# Tuning an antibody Fv against a Marinobacter wax ester synthase

The surface this antibody covers is a helical patch of aliphatic and aromatic side chains, bordered by charged residues and loops. It belongs to a wax ester/triacylglycerol synthase domain-containing protein from Marinobacter, possibly just one domain of it. Every structure and outcome here is computed by a prediction model, with no binding measured.

Target: MSHEQSHLLLPADSAWLALERPENPMTITVMLRVDGLTAPRLREFLQVYWLAWERFRFMPVQRSPGWWWEQDPVFDLKHHLDVVLDRFSHDELQDWVSARLNQPLPLYRPRWKFWLAPNAEGGAALILRLYHCYADGLSLLGIFD

Starting Fv: VH: QVQLQQSDAELVKPGASVKISCKASGYTLKLPDIHWVKQKPEQGLEWIGYIEPYYGSTKYNEKFKGKATLTADKSSSTAYMQLNSLTSEDSAVYFCKMGTSSYWGQGTTLTVSS VL: DIVMTQSQKFMSTSLGNRVSVTCKASQNVYKILAWFQQKPGQSPKTLIYSASSRLSGVPDRFTGSGSGTDFTLTINNVQSEDLAEYFCQQSYRYPSTFGGGTKLEIK

Modelled complex:
Amino acid sequence: MSHEQSHLLLPADSAWLALERPENPMTITVMLRVDGLTAPRLREFLQVYWLAWERFRFMPVQRSPGWWWEQDPVFDLKHHLDVVLDRFSHDELQDWVSARLNQPLPLYRPRWKFWLAPNAEGGAALILRLYHCYADGLSLLGIFD
Amino acid sequence: QVQLQQSDAELVKPGASVKISCKASGYTLKLPDIHWVKQKPEQGLEWIGYIEPYYGSTKYNEKFKGKATLTADKSSSTAYMQLNSLTSEDSAVYFCKMGTSSYWGQGTTLTVSS
Amino acid sequence: DIVMTQSQKFMSTSLGNRVSVTCKASQNVYKILAWFQQKPGQSPKTLIYSASSRLSGVPDRFTGSGSGTDFTLTINNVQSEDLAEYFCQQSYRYPSTFGGGTKLEIK
């Protein structure tokens, strides 16, 4: 049944998944300065634009033969966005992000997540982590605010 | 702020082909997944399919395979739907929409008449 | 294909009332269901995604509920601008399918 809602990853994308290890997940981390961005506005952006790419409601799973995109049947945006209210200095924010560079995202949902740090030094910061198999999705996005 | 602008209404003869465009505008620089929907009076809405720009792939409702061909030009943020071998049953309003989310194009009325 | 059934094709109500539009799926679609409003002569407008999540700009008098096979769009305090057709759409399995629609009329 759910197999009909899936399709094979491109060979290049599945190669990234095959290289992944628990101690070195194949993720991309992007940090952006986003002055004036609020959590409600970010939720609207995610609802309207980010999730227009259906892949962001899908998760990569290993099935014979190879890797498949399968839809998260219980998708909920609340699991993909956190607000971090800490007052980060520039160095503290970089340390915070660095500590998460190798942490795997949960395997049981789409492997991307946003964090908004509205109180960071120099203005609000937006952190995005996503697995490499979504990577062309990131290069295809002109995210401006 | 994101808008989908579709091409103008078409009046065509049976047997012809038509290509309907759907251009994303606003601050959107990349074309997201674009779905196409057919609406006839009294018959409601039918999902035709979508195009996924990352993979360049398409998914079609089996009912529309051979009838519709979906393409996209990422450099112009425009998706296209070509309808072939038109009959009066193809007369409808056709919408594009961004993924399964909120924005629909304004619709393109297609009239197939001899 | 998953058949989406809206058993009431027409509903009539008065201003200020509460109405509920129902949608039933022939198979489990979990929470992968959207609700749309289409006013006469206009494009559809998405109200609800993921069964209960309201899009920005949609009045809070519109609420969605349900999961699995049974879904409800509730309109509280009906306003004159709510005169429209309402339909559901599942996107859990391809082909994505729509309900037949429910036309809301104001007495």

Numbering is sequential along each chain, rather than following an antibody scheme. Initially, the heavy chain covers target Val48, Tyr49, Ala52 and Trp53, while the light chain reaches target Gln47, Gln71 and Pro73. Each variant is compared with the baseline, the best design up to that point.

## 1. Heavy-chain S102D

As far as binding the target goes, S102D is predicted to be severely detrimental. Heavy-chain Ser102, in CDR-H3, rests against target Val48, whereas the aspartate variant cannot be placed reliably. Burying a carboxylate against a hydrophobic side chain is a plausible cause.

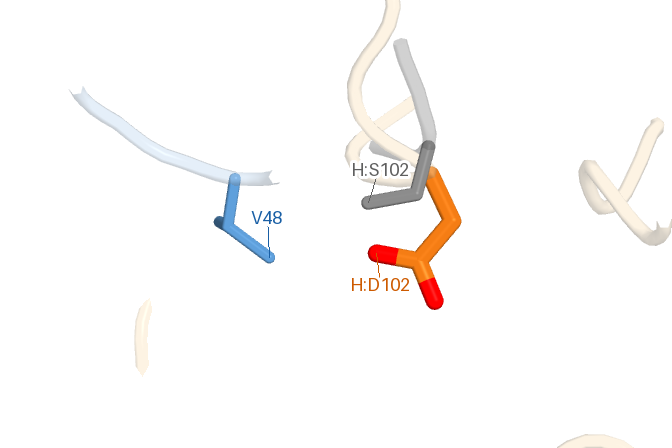
Heavy-chain S102D beside target Val48, with the old side chain gray, the new one orange and target residues blue. Throughout, dashed lines are the polar contacts of just the one model drawn; the discussion ignores those that don't recur across predictions.

## 2. Heavy-chain Y55I

The Y55I variant is expected to associate about as readily as the baseline. In CDR-H2, Tyr55 only grazes target Asp13, Arg55 and Cys133, and isoleucine likewise brushes Arg55 and Asp136. The pose shifts and light-chain contacts with target Glu44 and Gln5 go, but neither side chain seems to contribute much.

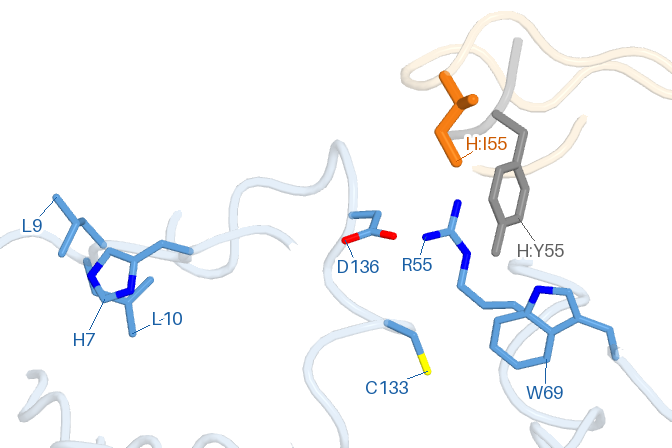
Heavy-chain Y55I with nearby target residues, including Arg55, Cys133 and Asp136.

## 3. Heavy-chain Y27F

For binding to the target, Y27F is predicted to be neutral. Tyr27, in CDR-H1, lies against target Phe45, while phenylalanine leans on Tyr49. Either ring finds an aromatic partner, suggesting that the hydroxyl is dispensable.

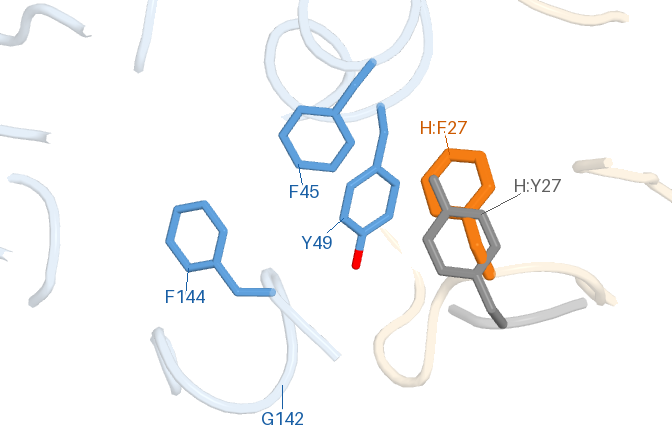
Heavy-chain Y27F near target Phe45 and Tyr49.

## 4. Light-chain I32V

Bearing I32V, the antibody is predicted to bind more strongly. Ile32, in CDR-L1, contacts target Gln71, and valine reaches both Gln71 and Pro73. Light-chain Lys31 and Ser50 gain hydrogen bonds to the backbone of target Pro73 and Phe75, although bonds elsewhere to Glu44 and Gln71 disappear.

Having one carbon fewer probably lets the light chain settle closer to this target loop. I32V joins the baseline.

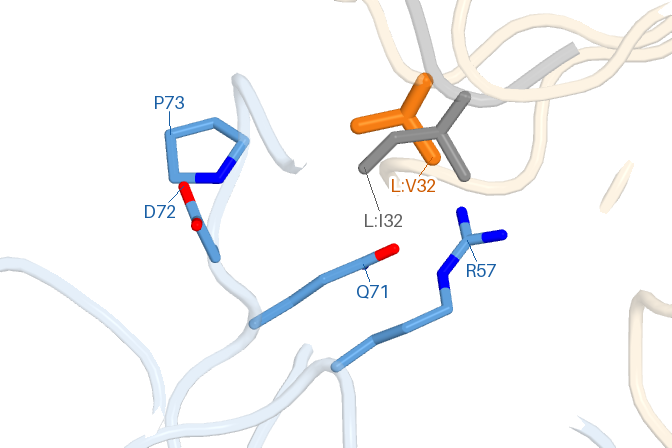
Light-chain I32V beside target Gln71, Asp72 and Pro73.

## 5. Heavy-chain Y55K

In the Y55K variant, the modelled hold on the target is stronger. In the current baseline, Tyr55 touches target Leu10 and Arg55 and hydrogen-bonds to Asp13. Lysine gives these up and sits near the like charge of target Arg55. Heavy-chain Pro32 gains contact with target Tyr49, while the light chain loses bonds to target Glu4 and Gln5.

These contacts do not readily explain the gain. Target Asp136 is nearby and may offset the repulsion, but that salt bridge appears only in later models. Y55K is carried forward.

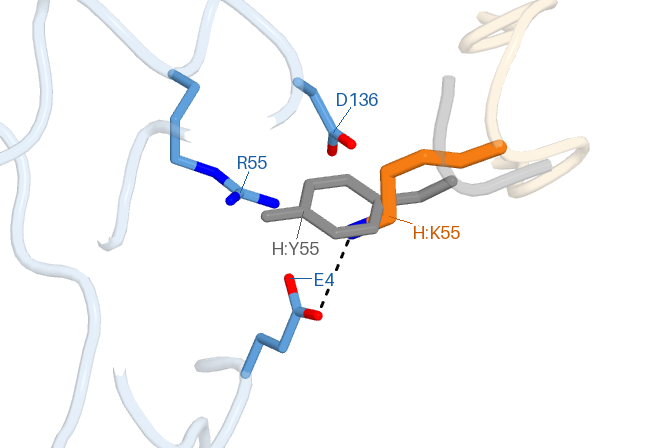
Heavy-chain Y55K near target Glu4, Arg55 and Asp136, with the old binder overlaid on the new pose.

## 6. Heavy-chain D33M

If D33M is made, predicted binding is poorer. Asp33, in CDR-H1, sits against target Trp53 and hydrogen-bonds to the Glu54 backbone. Methionine merely rests on Glu54, and heavy-chain Met98 loses contact with target Tyr49 and Ala52. New contacts elsewhere, including heavy-chain Lys55 pairing with target Asp136, apparently cannot replace the short polar anchor.

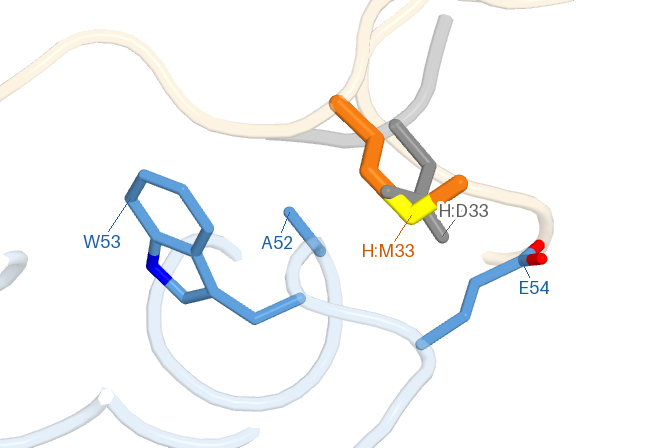
Heavy-chain D33M beside target Ala52, Trp53 and Glu54.

## 7. Heavy-chain T100S

As far as predicted binding goes, T100S is neutral. Thr100, in CDR-H3, touches and hydrogen-bonds to target Arg57, while serine bonds to Glu54 instead. Both offer a small hydroxyl group, which seems able to serve either charged neighbor.

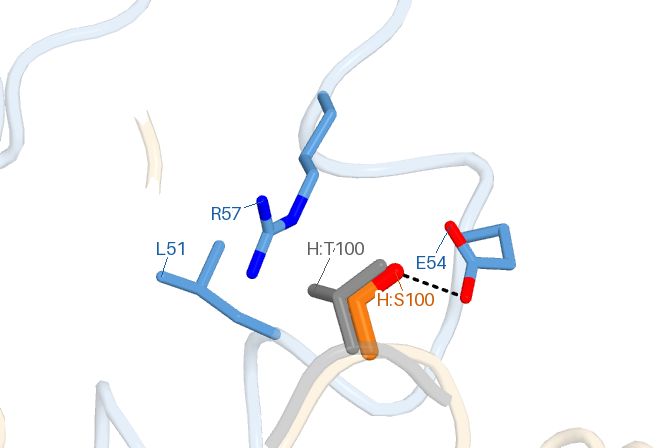
Heavy-chain T100S near target Leu51, Glu54 and Arg57.

## 8. Heavy-chain P32A

The P32A variant is expected to associate less readily than the baseline. Pro32, in CDR-H1, nestles among target Tyr49, Ala52 and Trp53, but alanine only skims Ala52. Heavy-chain Lys30 also loses its hold on target Tyr49, Trp53 and Ser139. The proline ring probably both fills this space and braces the loop.

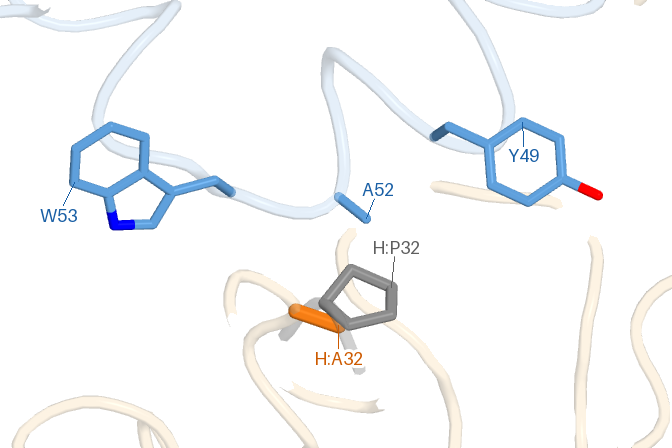
Heavy-chain P32A among target Tyr49, Ala52 and Trp53.

## 9. Heavy-chain S101Y

For binding to the target, S101Y is computed to be beneficial. Ser101, in CDR-H3, touches target Val48, whereas tyrosine lies against Arg57, a partner that suits aromatic rings. Heavy-chain Asp33 and Thr100 gain backbone hydrogen bonds with target Ala52 and Glu54, and Tyr27 reaches target Tyr49.

The light chain loses contacts with target Phe75 and Glu54, but the firmer heavy-chain seating seems to outweigh that. S101Y enters the baseline.

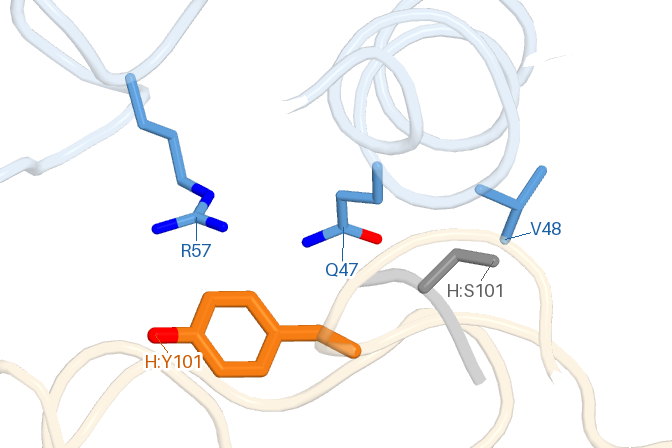
Heavy-chain S101Y near target Gln47, Val48 and Arg57.

## 10. Heavy-chain K30Y

With K30Y, the antibody is predicted to bind far less strongly. Lys30, in CDR-H1, hydrogen-bonds through its backbone to target Tyr49 and lies along Trp53, Leu138 and Ser139. Tyrosine keeps all of this and adds a bond to the Ser139 backbone, though heavy-chain Leu29 loses target Tyr49 and Ile143.

The contacts hardly account for so large a drop. Lysine's charge or flexibility may matter.

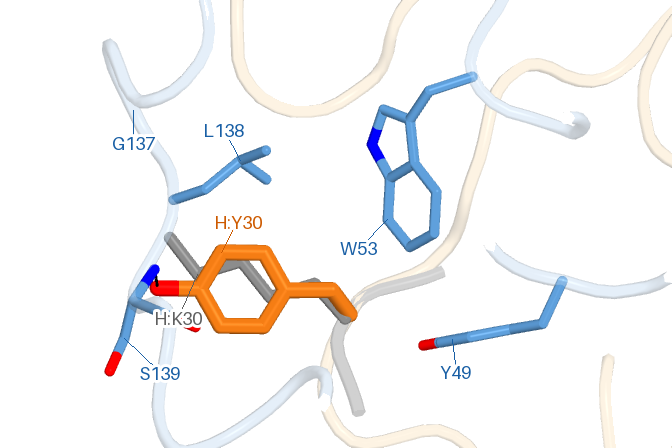
Heavy-chain K30Y beside target Tyr49, Trp53, Leu138 and Ser139.

## 11. Heavy-chain P32F

In the P32F variant, the predicted hold on the target is much weaker. Proline's fit against target Tyr49, Ala52 and Trp53 gives way to a complex with no dependable arrangement. Phenylalanine is probably too large and, like alanine, lacks proline's backbone constraint.

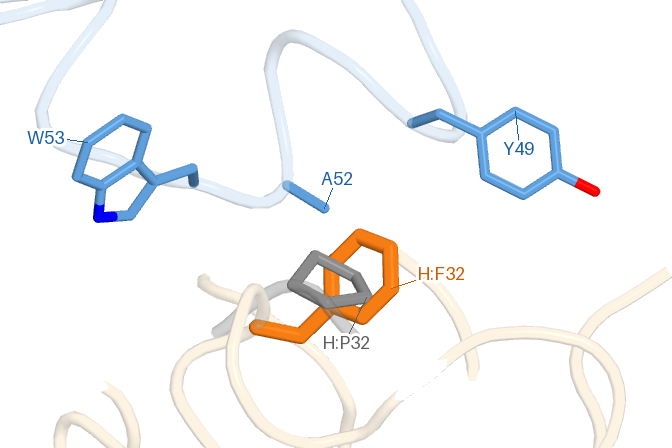
Heavy-chain P32F at target Tyr49, Ala52 and Trp53.

## 12. Light-chain S53I

If S53I is made, binding is expected to be poorer. Ser53, in CDR-L2, has no consistent target partner, while isoleucine presses on target Asp76. The light chain gains contacts with target Phe75 and Gln47, and heavy-chain Leu29 loses target Ile143. The penalty may come from crowding a carboxylate with a nonpolar group.

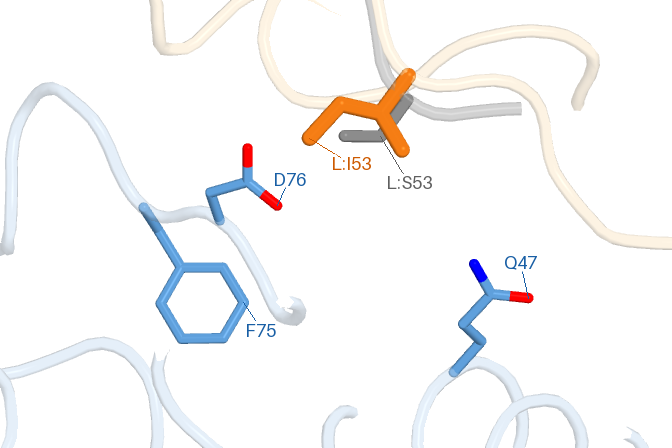
Light-chain S53I near target Gln47, Phe75 and Asp76.

## 13. Heavy-chain L29F

As far as binding goes, L29F is modelled as neutral. Leu29, in CDR-H1, touches target Phe45, Tyr49, Gly142 and Ile143. Phenylalanine retains only Tyr49, and heavy-chain Asp33 loses contact with target Trp53. Leucine's broader packing apparently adds little.

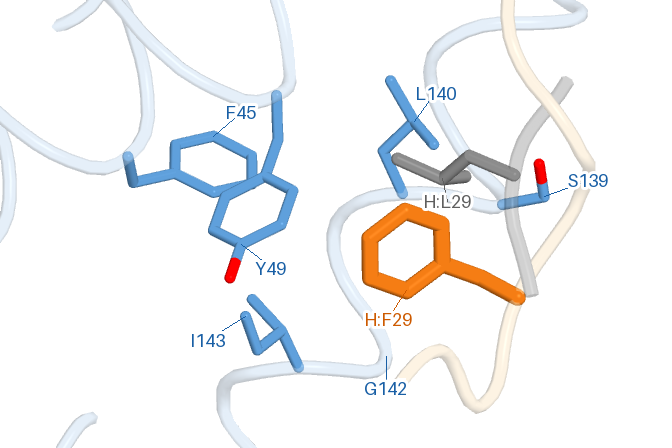
Heavy-chain L29F near target Phe45, Tyr49, Gly142 and Ile143.

## 14. Heavy-chain Y54A

The Y54A variant is predicted to associate about as readily as the baseline. Tyr54, in CDR-H2, rests on target Trp53, while alanine has no lasting contact. Packing also shifts elsewhere, with target Phe75 gaining a contact and Tyr49 and Ile143 each losing one. The tyrosine ring seems peripheral.

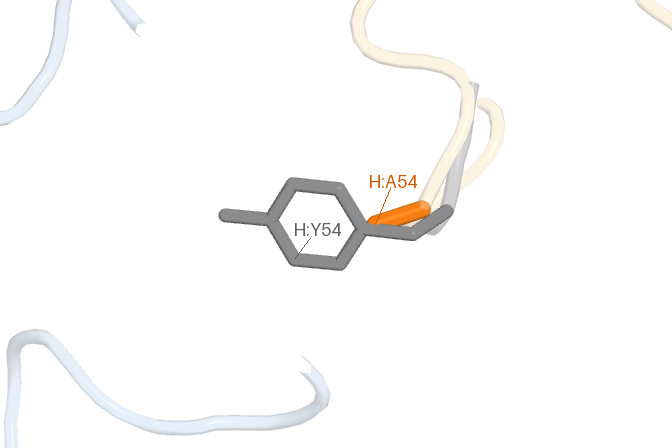
Heavy-chain Y54A, with the old binder overlaid on the new pose and no target residue close enough to draw.

## 15. Heavy-chain L29P

For binding to the target, L29P is expected to be neutral. Leucine's packing shrinks to glancing contacts with target Tyr49, Gly142 and Asp145. Heavy-chain Lys55 also no longer sits close to target Arg55, which might compensate. Together with L29F, this suggests a tolerant position.

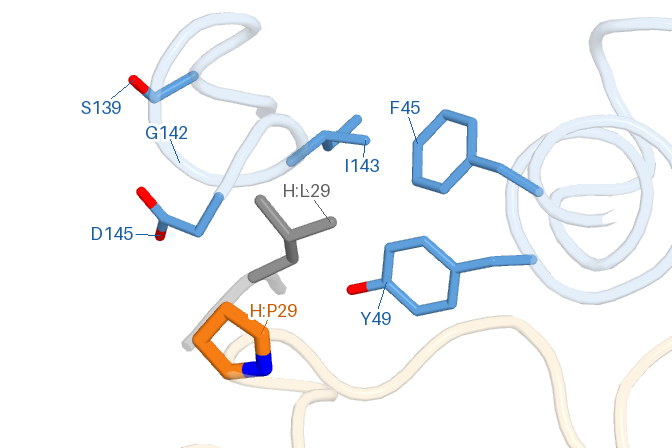
Heavy-chain L29P near target Tyr49, Gly142 and Asp145.

## What this target wants from a binder

The best design combines light-chain I32V with heavy-chain Y55K and S101Y. Its predicted binding is far better than the starting antibody's, and its interface is modelled with confidence.

Final Fv: VH: QVQLQQSDAELVKPGASVKISCKASGYTLKLPDIHWVKQKPEQGLEWIGYIEPYKGSTKYNEKFKGKATLTADKSSSTAYMQLNSLTSEDSAVYFCKMGTYSYWGQGTTLTVSS VL: DIVMTQSQKFMSTSLGNRVSVTCKASQNVYKVLAWFQQKPGQSPKTLIYSASSRLSGVPDRFTGSGSGTDFTLTINNVQSEDLAEYFCQQSYRYPSTFGGGTKLEIK

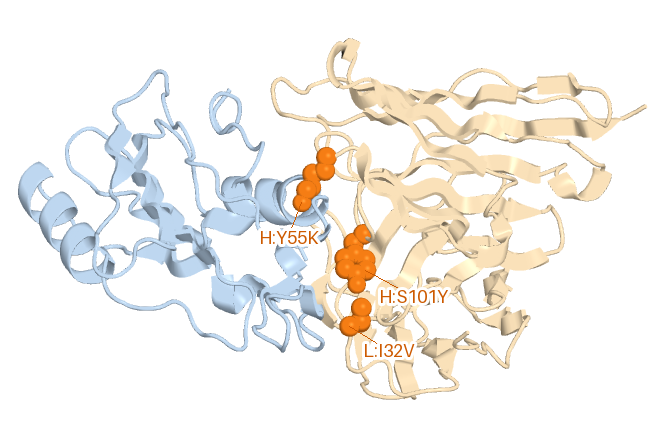
The final complex, with the target pale blue, the binder pale orange and side chains that differ from the start shown as orange spheres.

The predictions favor a close CDR-H1 fit around target Tyr49, Ala52 and Trp53: compact proline at heavy-chain 32, flexible lysine at 30, and aspartate at 33 to bond with the target Glu54 backbone. In CDR-H3, they favor small, uncharged Ser102 against target Val48 and aromatic Tyr101 against target Arg57, with either threonine or serine at 100.

At the edges, they prefer valine at light-chain 32 beside target Pro73, and lysine at heavy-chain 55, which pairs with target Asp136 in the final model. Heavy-chain positions 27, 29 and 54 tolerate the substitutions tried.

The models argue against aspartate beside target Val48, isoleucine beside target Asp76, tyrosine at heavy-chain 30, methionine at heavy-chain 33, and either shrinking or enlarging heavy-chain Pro32.